# Substitutions in a minibinder against a FeoA-like domain

The target is a ferrous iron transporter FeoA-like domain-containing protein from Sphingomonadales.

Target sequence: MTLDTFSPNIAAIIDGINWHNLKENEAHRLRSFGFEEGASIYVRHRGILFWRDPIVVQIGRMTIALRAKTARHIMLRPAENQDIGHG

Starting design: GKREKKIMIRAAVKKLFSEMLKLADDKESKRIFKKRKKRALKGVKKGDARMTLENALEALEEFLEKNGPIANMILDLINELLVKVVEILHMPN

Predicted structure:
Amino acid sequence: MTLDTFSPNIAAIIDGINWHNLKENEAHRLRSFGFEEGASIYVRHRGILFWRDPIVVQIGRMTIALRAKTARHIMLRPAENQDIGHG
Amino acid sequence: GKREKKIMIRAAVKKLFSEMLKLADDKESKRIFKKRKKRALKGVKKGDARMTLENALEALEEFLEKNGPIANMILDLINELLVKVVEILHMPN
Repeated sequence: MTLDTFSPNIAAIIDGINWHNLKENEAHRLRSFGFEEGASIYVRHRGILFWRDPIVVQIGRMTIALRAKTARHIMLRPAENQDIGHG
Repeated sequence: GKREKKIMIRAAVKKLFSEMLKLADDKESKRIFKKRKKRALKGVKKGDARMTLENALEALEEFLEKNGPIANMILDLINELLVKVVEILHMPN
């Protein structure tokens, strides 16, 4: 399930990132904010009205605004009890 | 209410573009960011969330592409301001 379609307010884990499909500036931005496989992430808002941009996520202590075209390359899975306990 | 929301959004948009303009080092980039700023502020005045955010997001993308390493120095601040605009737009009136 990609980040751009993931339900808001559900704890998730990054399952993978298609770095090849991202422009260099967006890939750098994601890496700078700690986007990597296994990172805990949380969708706060997904779009405004009929516009699917931007998607606001929480990763670590940061809140990040992404374009849907970027978010579609980030795969998520719902967090499970063992993922929450990992810390 | 709506008036306070517009004041907060306008201030955040002005601050966002001010930071990008400080770091733009060529006439063409400055021209583009000033044009995007005018359009984003017009969106605020009209209560048009898409017009406001589309212009801010496009400007950010152009800024990051042209100013790569330098943009990293203030990336957290720029992102904080952008998120603030988005979160204000999601607030109840």

This 93-residue minibinder meets the target with its third and fourth helices. Helix 3 lays leucines against target Ile48, Trp51 and Pro54 and presents glutamates to target Arg67 and Lys69. Helix 4 runs from target Arg29 and Phe33 across a strand surface that includes Val56, Thr63 and Ala65, ending near Arg44 and His45.

All structures and binding outcomes here are computational estimates, and none has been measured. Each design is compared with the working design, the best so far, which at first is the starting sequence.

## Glu61Gly/Leu82Phe

Glu61Gly/Leu82Phe is expected to be a weaker binder, and no reliable pose emerges. Binder Glu61 originally forms salt bridges with target Arg67 and Lys69, while binder Leu82 rests against target Ala65. Glycine removes the charge and favors helices poorly, and phenylalanine may crowd the strand. Either could be responsible.

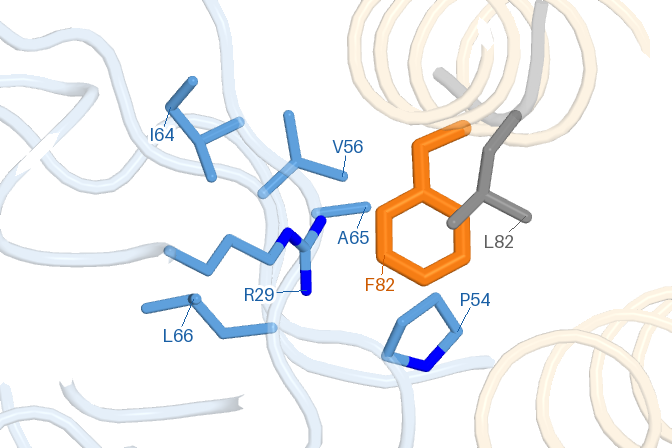
Leu82Phe laid onto the earlier pose near target Arg29, Pro54, Val56 and Ala65, with the old side chain gray, the new one orange and target residues blue. Each close-up shows one of several predicted models, with close polar atoms joined by dashes; the discussion ignores those that don't recur across predictions.

## Arg50Asp/Glu87Met

With Arg50Asp/Glu87Met, computed binding goes down and the binder's placement becomes uncertain. The long side chain of binder Arg50 lies against target Trp51, a contact that short aspartate would struggle to reproduce. Methionine, being neutral, cannot maintain the salt bridge from binder Glu87 to target Arg44.

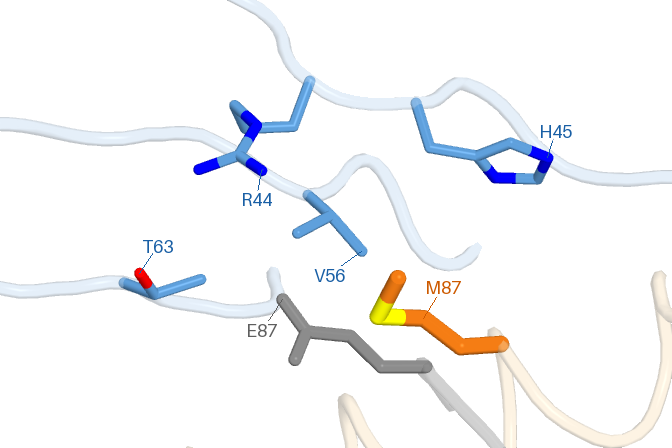
Glu87Met beside target Arg44, His45, Val56 and Thr63.

## Glu54Arg/Leu82Phe

Glu54Arg/Leu82Phe is predicted to be damaging, leaving no dependable model of the complex. Binder Glu54 touches target Trp51 and pairs with target Arg67, so arginine may turn attraction into repulsion. Phenylalanine again replaces the leucine over target Ala65, and the two effects cannot be separated.

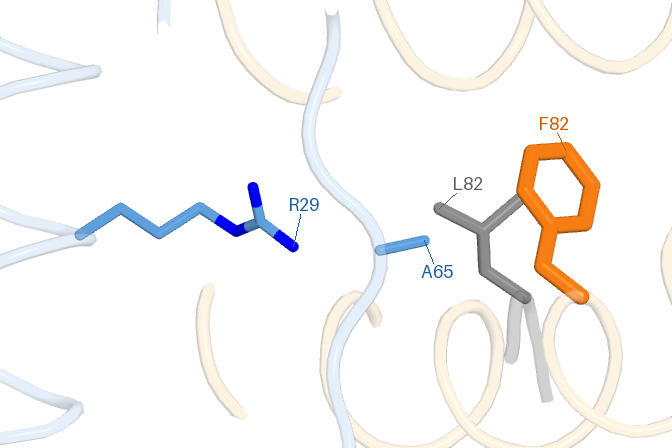
Leu82Phe with target Arg29 and Ala65.

## Leu53Lys/Leu75Gln

The pair Leu53Lys/Leu75Gln is computed to be unfavorable, without a settled pose. Binder Leu53 nestles among target Ile48, Trp51 and Pro54, and binder Leu75 leans on target Arg29 and Phe33. Polar replacements probably suit these contacts poorly, since burying a charge or an amide means stripping away its water.

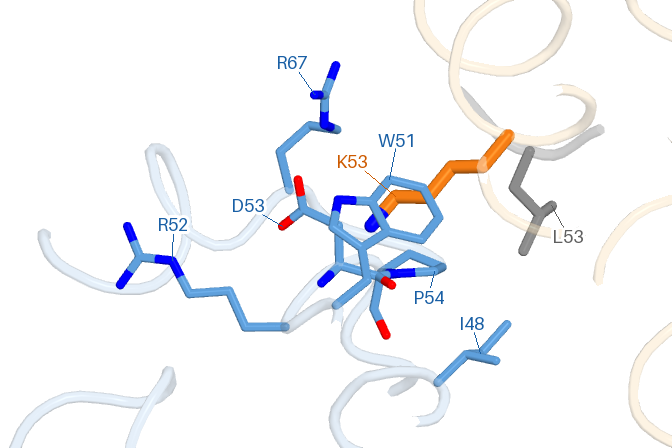
Leu53Lys laid onto the earlier pose among target Ile48, Trp51, Pro54 and Arg67.

## Glu58Pro/Leu64Tyr

Under Glu58Pro/Leu64Tyr the modelled interface deteriorates, and the binder cannot be placed with confidence. Proline gives up binder Glu58's salt bridge to target Arg67 and, lacking a backbone NH, may disrupt helix 3. Tyrosine adds bulk where binder Leu64 meets target Asn25.

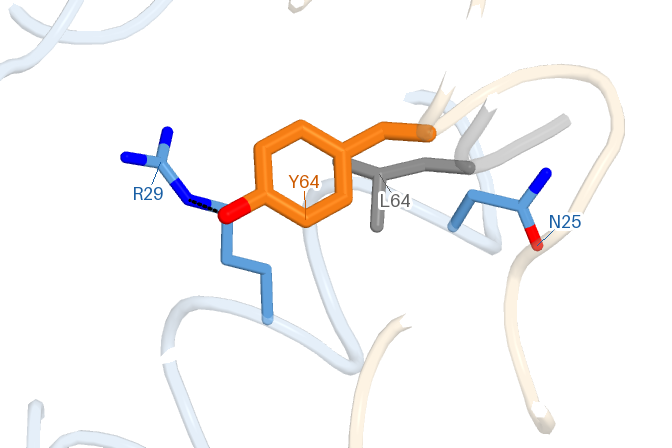
Leu64Tyr next to target Asn25 and Arg29.

## Ala49Ser/Glu54Gln

Ala49Ser/Glu54Gln is predicted to be tolerated. Binder Ser49 only grazes target Ile48, which alanine contacted more fully. Binder Gln54 stays against target Trp51, shedding both the salt bridge to target Arg67 and an awkward proximity to target Asp53, changes that may offset each other. Binder Glu58 also loses its bridge, so neither pairing seems indispensable. The working design stays.

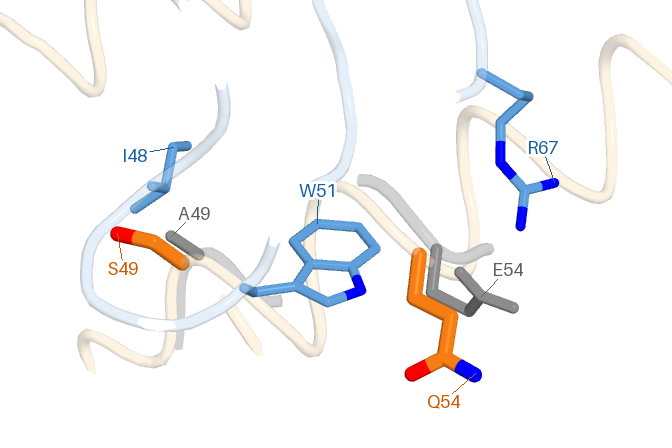
Ala49Ser and Glu54Gln with target Ile48, Trp51 and Arg67.

## Lys22Ala/Glu61Asp

Computed binding holds roughly level with Lys22Ala/Glu61Asp, which is not carried forward. Binder position 22 has no persistent target contact in either form. Binder Asp61 retains the salt bridges to target Arg67 and Lys69, lies less closely along Arg67, and no longer approaches the like-charged target Glu26. Charge appears to matter more here than length.

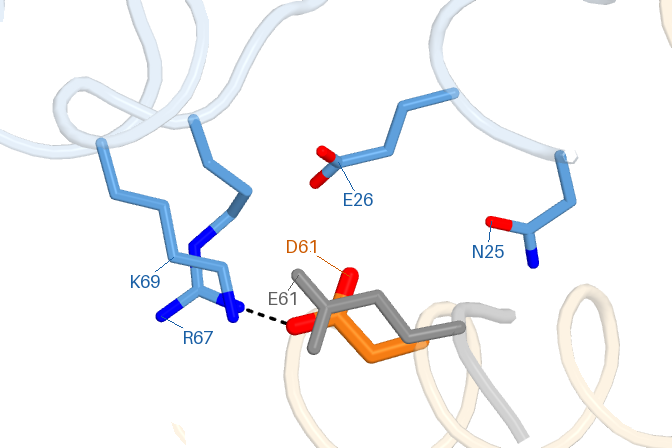
Glu61Asp among target Asn25, Glu26, Arg67 and Lys69.

## Leu53Val/Glu54Ile

Leu53Val/Glu54Ile is expected to be a weaker binder and yields no trustworthy pose. Valine may be too short to span target Ile48, Trp51 and Pro54 as leucine does, and isoleucine cannot pair with target Arg67. Two adjacent beta-branched residues could also destabilize the helix.

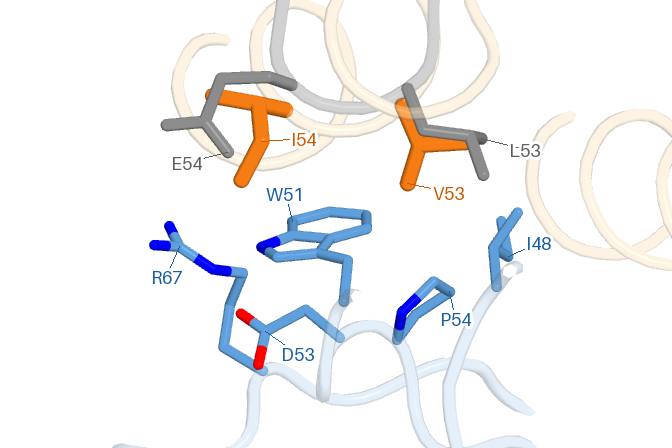
Leu53Val and Glu54Ile facing target Ile48, Trp51, Asp53, Pro54 and Arg67.

## Arg50Met/His90Gly

Arg50Met/His90Gly is computed to be unfavorable, with the docking left unresolved. Binder His90 touches target His45 and Ile48 and hydrogen-bonds to the backbone of target Gly47, and glycine has no side chain to do so. Methionine preserves length at binder position 50 but forfeits a possible cation–π attraction to target Trp51.

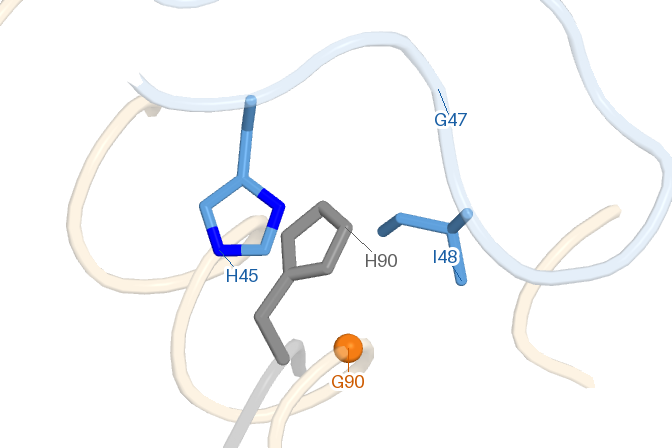
His90Gly near target His45, Gly47 and Ile48.

## Arg50Glu/Glu58Tyr

For Arg50Glu/Glu58Tyr, computed binding goes down and no convincing pose is found. An acid now stands where arginine met target Trp51, and tyrosine cannot form a salt bridge with target Arg67. Every replacement of binder Arg50 so far accompanies a loss, suggesting that arginine is useful, though each comes with a second substitution.

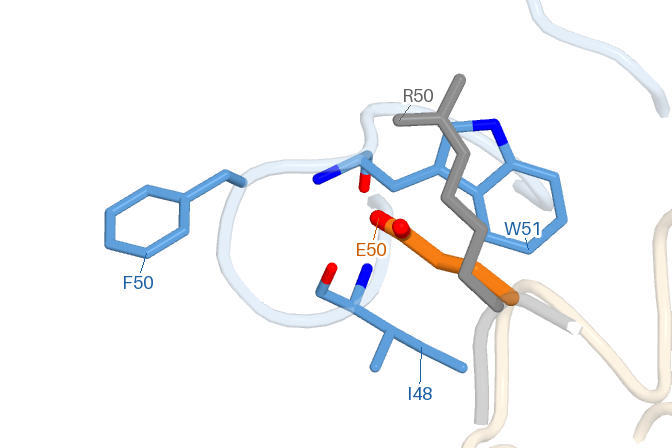
Arg50Glu laid onto the earlier pose beside target Ile48, Phe50 and Trp51.

## Phe33Ile/Leu60Met

With Phe33Ile/Leu60Met the modelled interface improves, and this becomes the working design. Binder Leu60 only brushes target Arg29, whereas flexible methionine settles against it. Binder position 33, in helix 2, makes no lasting target contact before or after. The methionine offers the visible explanation, but isoleucine could contribute through the binder's fold.

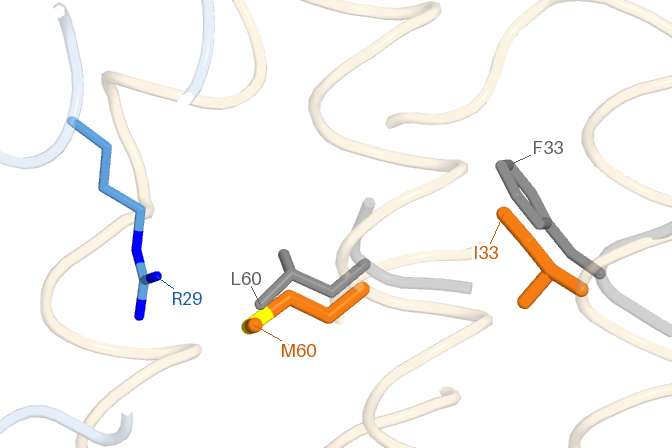
Phe33Ile and Leu60Met, shown with target Arg29.

## Glu54Tyr/Glu65His

Glu54Tyr/Glu65His is predicted to be damaging. Binder Tyr54 keeps contact with target Trp51 but loses the bridge to target Arg67, while binder position 65 still just skims target Asn25. Binder Glu61 regains a bridge to target Lys69. Since glutamine at 54 was tolerated, the lost bridge is an incomplete explanation. Tyrosine's bulk or the removal of another acid may matter.

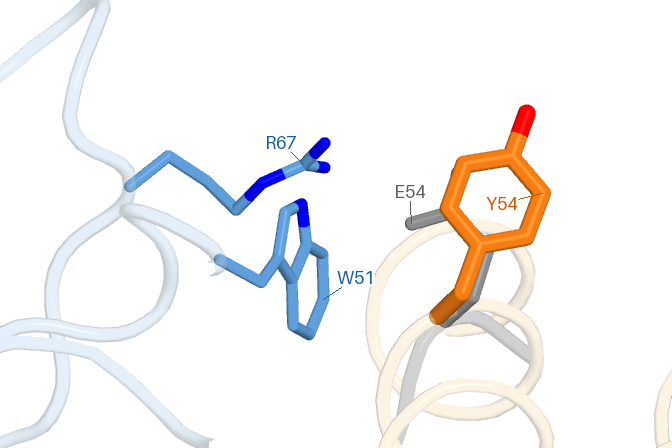
Glu54Tyr alongside target Trp51 and Arg67.

## Leu75Ala/Glu87His

Leu75Ala/Glu87His is expected to be a weaker binder. Alanine hardly reaches target Arg29 and Phe33, which leucine covered. Binder His87 loses glutamate's salt bridge to target Arg44 and hydrogen bond to target His45. Helix 4 thus loosens at two places, apparently outweighing a regained bridge from binder Glu61 to target Lys69.

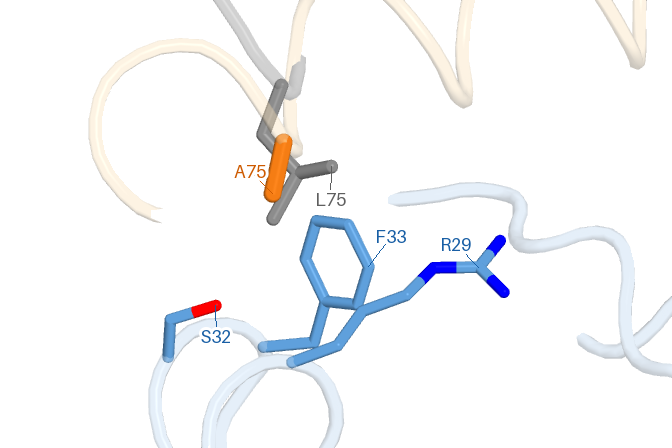
Leu75Ala opposite target Arg29, Ser32 and Phe33.

## Leu64Ala/Asp76Glu

Leu64Ala/Asp76Glu leaves computed binding about the same and is not kept. Binder position 64 gives up only a faint contact with target Arg29. The longer binder Glu76 rests against target Phe33 and Met62, but binder Leu75 loses contact with target Arg29, perhaps cancelling the gain.

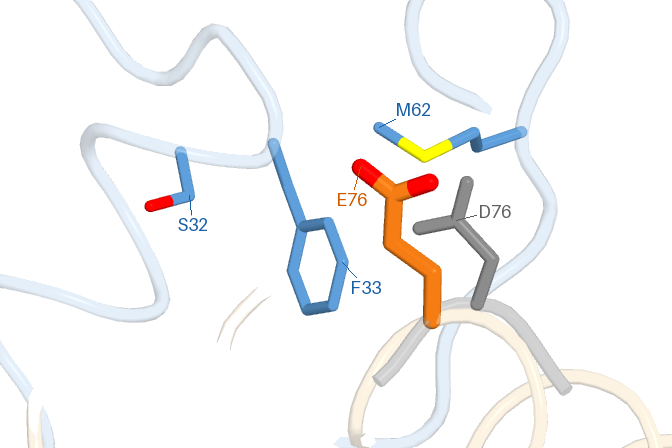
Asp76Glu by target Ser32, Phe33 and Met62.

## Leu57Gln/Glu65Asp

The modelled interface deteriorates with Leu57Gln/Glu65Asp. Binder Gln57 still touches target Pro54 and Arg67 but leaves target Trp51, and hydrogen bonds from binder Asn72 and Asn79 to target His28 and Arg29 disappear. Binder Asp65 gains a hydrogen bond to target Asn25, and binder Leu64 moves against target Arg29. Losing leucine's nonpolar contact with the tryptophan is a plausible cost.

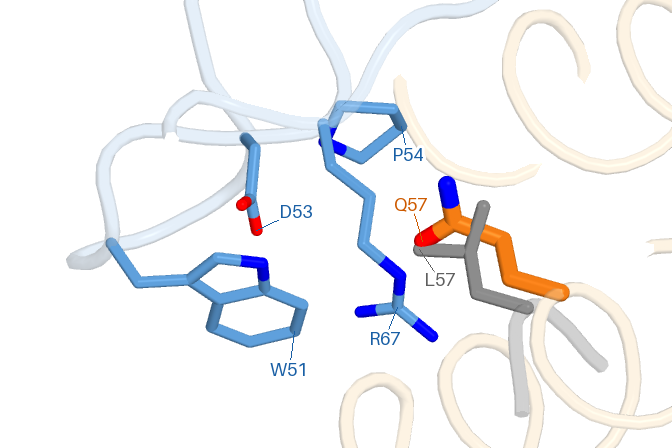
Leu57Gln amid target Trp51, Asp53, Pro54 and Arg67.

## Ser18Gly/Asn67Asp

Ser18Gly/Asn67Asp is expected to be a much stronger binder and becomes the working design. In the loop after helix 3, binder Asp67 hydrogen-bonds to target Asn25, where asparagine had no stable contact. Nearby, binder Leu64 gains a backbone hydrogen bond to target Asn25 and contact with target Glu26, and binder Glu65 pairs with target Lys23.

Binder Asn72 and Asn79 lose their hydrogen bonds to target His28 and Arg29, and Asn79 leaves target Phe33. The carboxylate, a good hydrogen-bond acceptor, may anchor this edge of the interface. Binder position 18 remains without a steady target contact, though an indirect effect of glycine cannot be excluded.

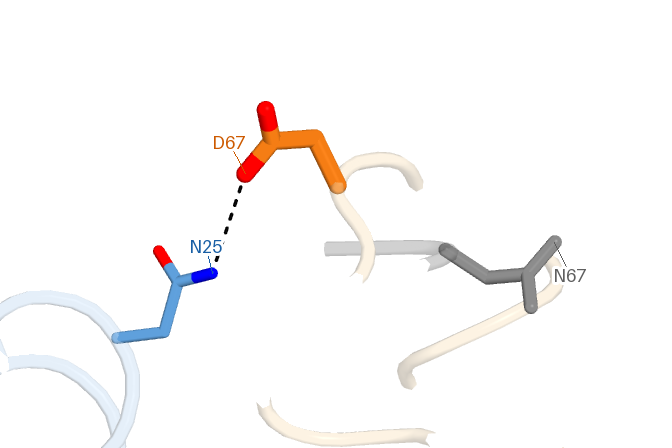
Asn67Asp with target Asn25.

## Lys66Ile/Leu82Ile

Lys66Ile/Leu82Ile is predicted to be tolerated, and the working design is unchanged. Binder Ile82 keeps target Ala65 and also reaches target Pro54, which binder Leu53 lets go. Binder position 66 loses its backbone hydrogen bond to target Asn25, while binder Asn72 gains one to target Arg29. These exchanges seem to balance.

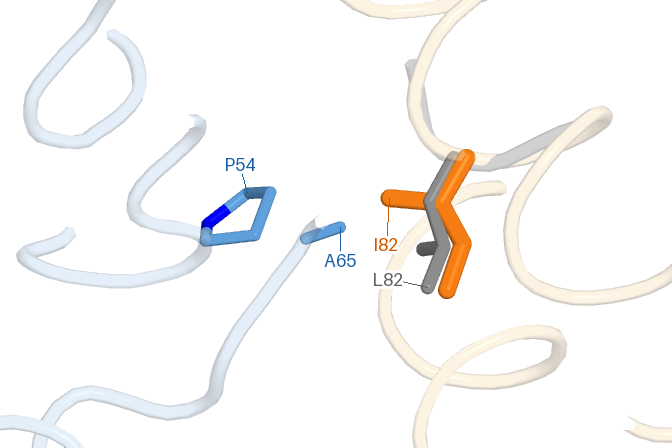
Leu82Ile near target Pro54 and Ala65.

## Leu82Gln/Leu89Ala

Computed binding goes down sharply with Leu82Gln/Leu89Ala. Binder Gln82 touches target Pro54 and Ala65, much as isoleucine did, but brings a polar amide to that nonpolar surface. Binder Ala89 still meets target Ile48 with a smaller side chain. Binder Glu54 moves away from target Asp53 and Arg67, and binder Lys66 loses its backbone bond to target Asn25. Burying the amide may be costly, although the alanine could share the blame.

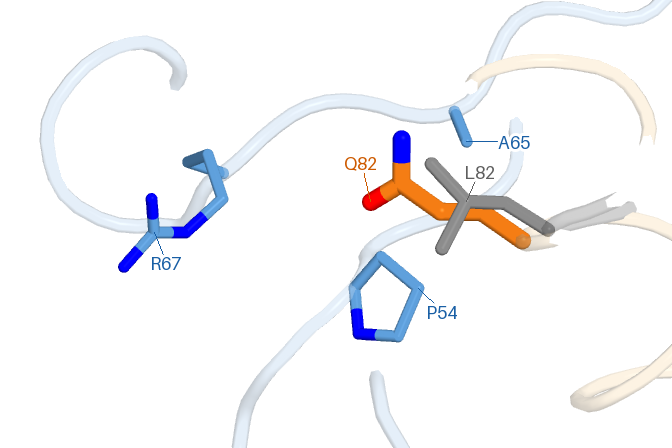
Leu82Gln with target Pro54, Ala65 and Arg67.

## The final design

The best design carries Ser18Gly/Phe33Ile/Leu60Met/Asn67Asp. It is expected to be a far stronger binder than the start, and its interface is modelled with confidence.

Final sequence: GKREKKIMIRAAVKKLFGEMLKLADDKESKRIIKKRKKRALKGVKKGDARMTLENALEAMEEFLEKDGPIANMILDLINELLVKVVEILHMPN

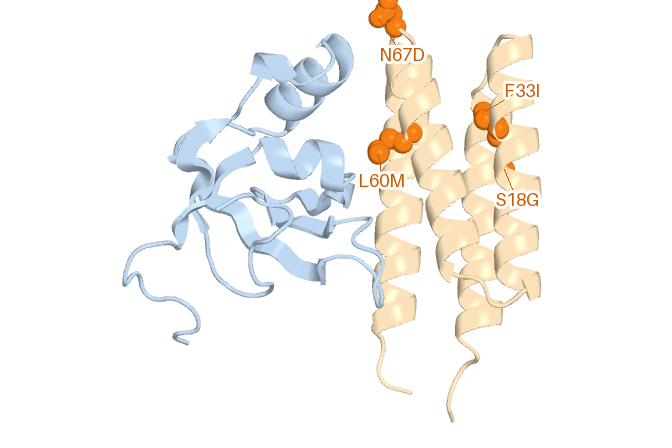
The final complex, with the target pale blue, the binder pale orange and the side chains that differ from the start as orange spheres.

## What this target wants from a binder

The predictions favor nonpolar coverage of target Ile48, Trp51, Pro54 and Ala65, supplied by binder leucines 53, 57 and 89 and by leucine or isoleucine at 82. Binder Leu75 against target Arg29, Arg50 against target Trp51 and His90 against target His45 also look worth keeping.

Around that core, they favor binder acids: glutamate or aspartate at 61 for target Arg67 and Lys69, glutamate at 87 for target Arg44, and aspartate at 67 for target Asn25. Binder position 54 accepts glutamate or glutamine. Methionine at binder position 60 accompanies a predicted gain, although its contact with target Arg29 is not prominent in the final model.

They argue against polar or shortened side chains in the nonpolar core, phenylalanine at binder position 82, and proline or glycine at helical contact positions. Because every design changes two residues together, each preference for a single position remains an inference.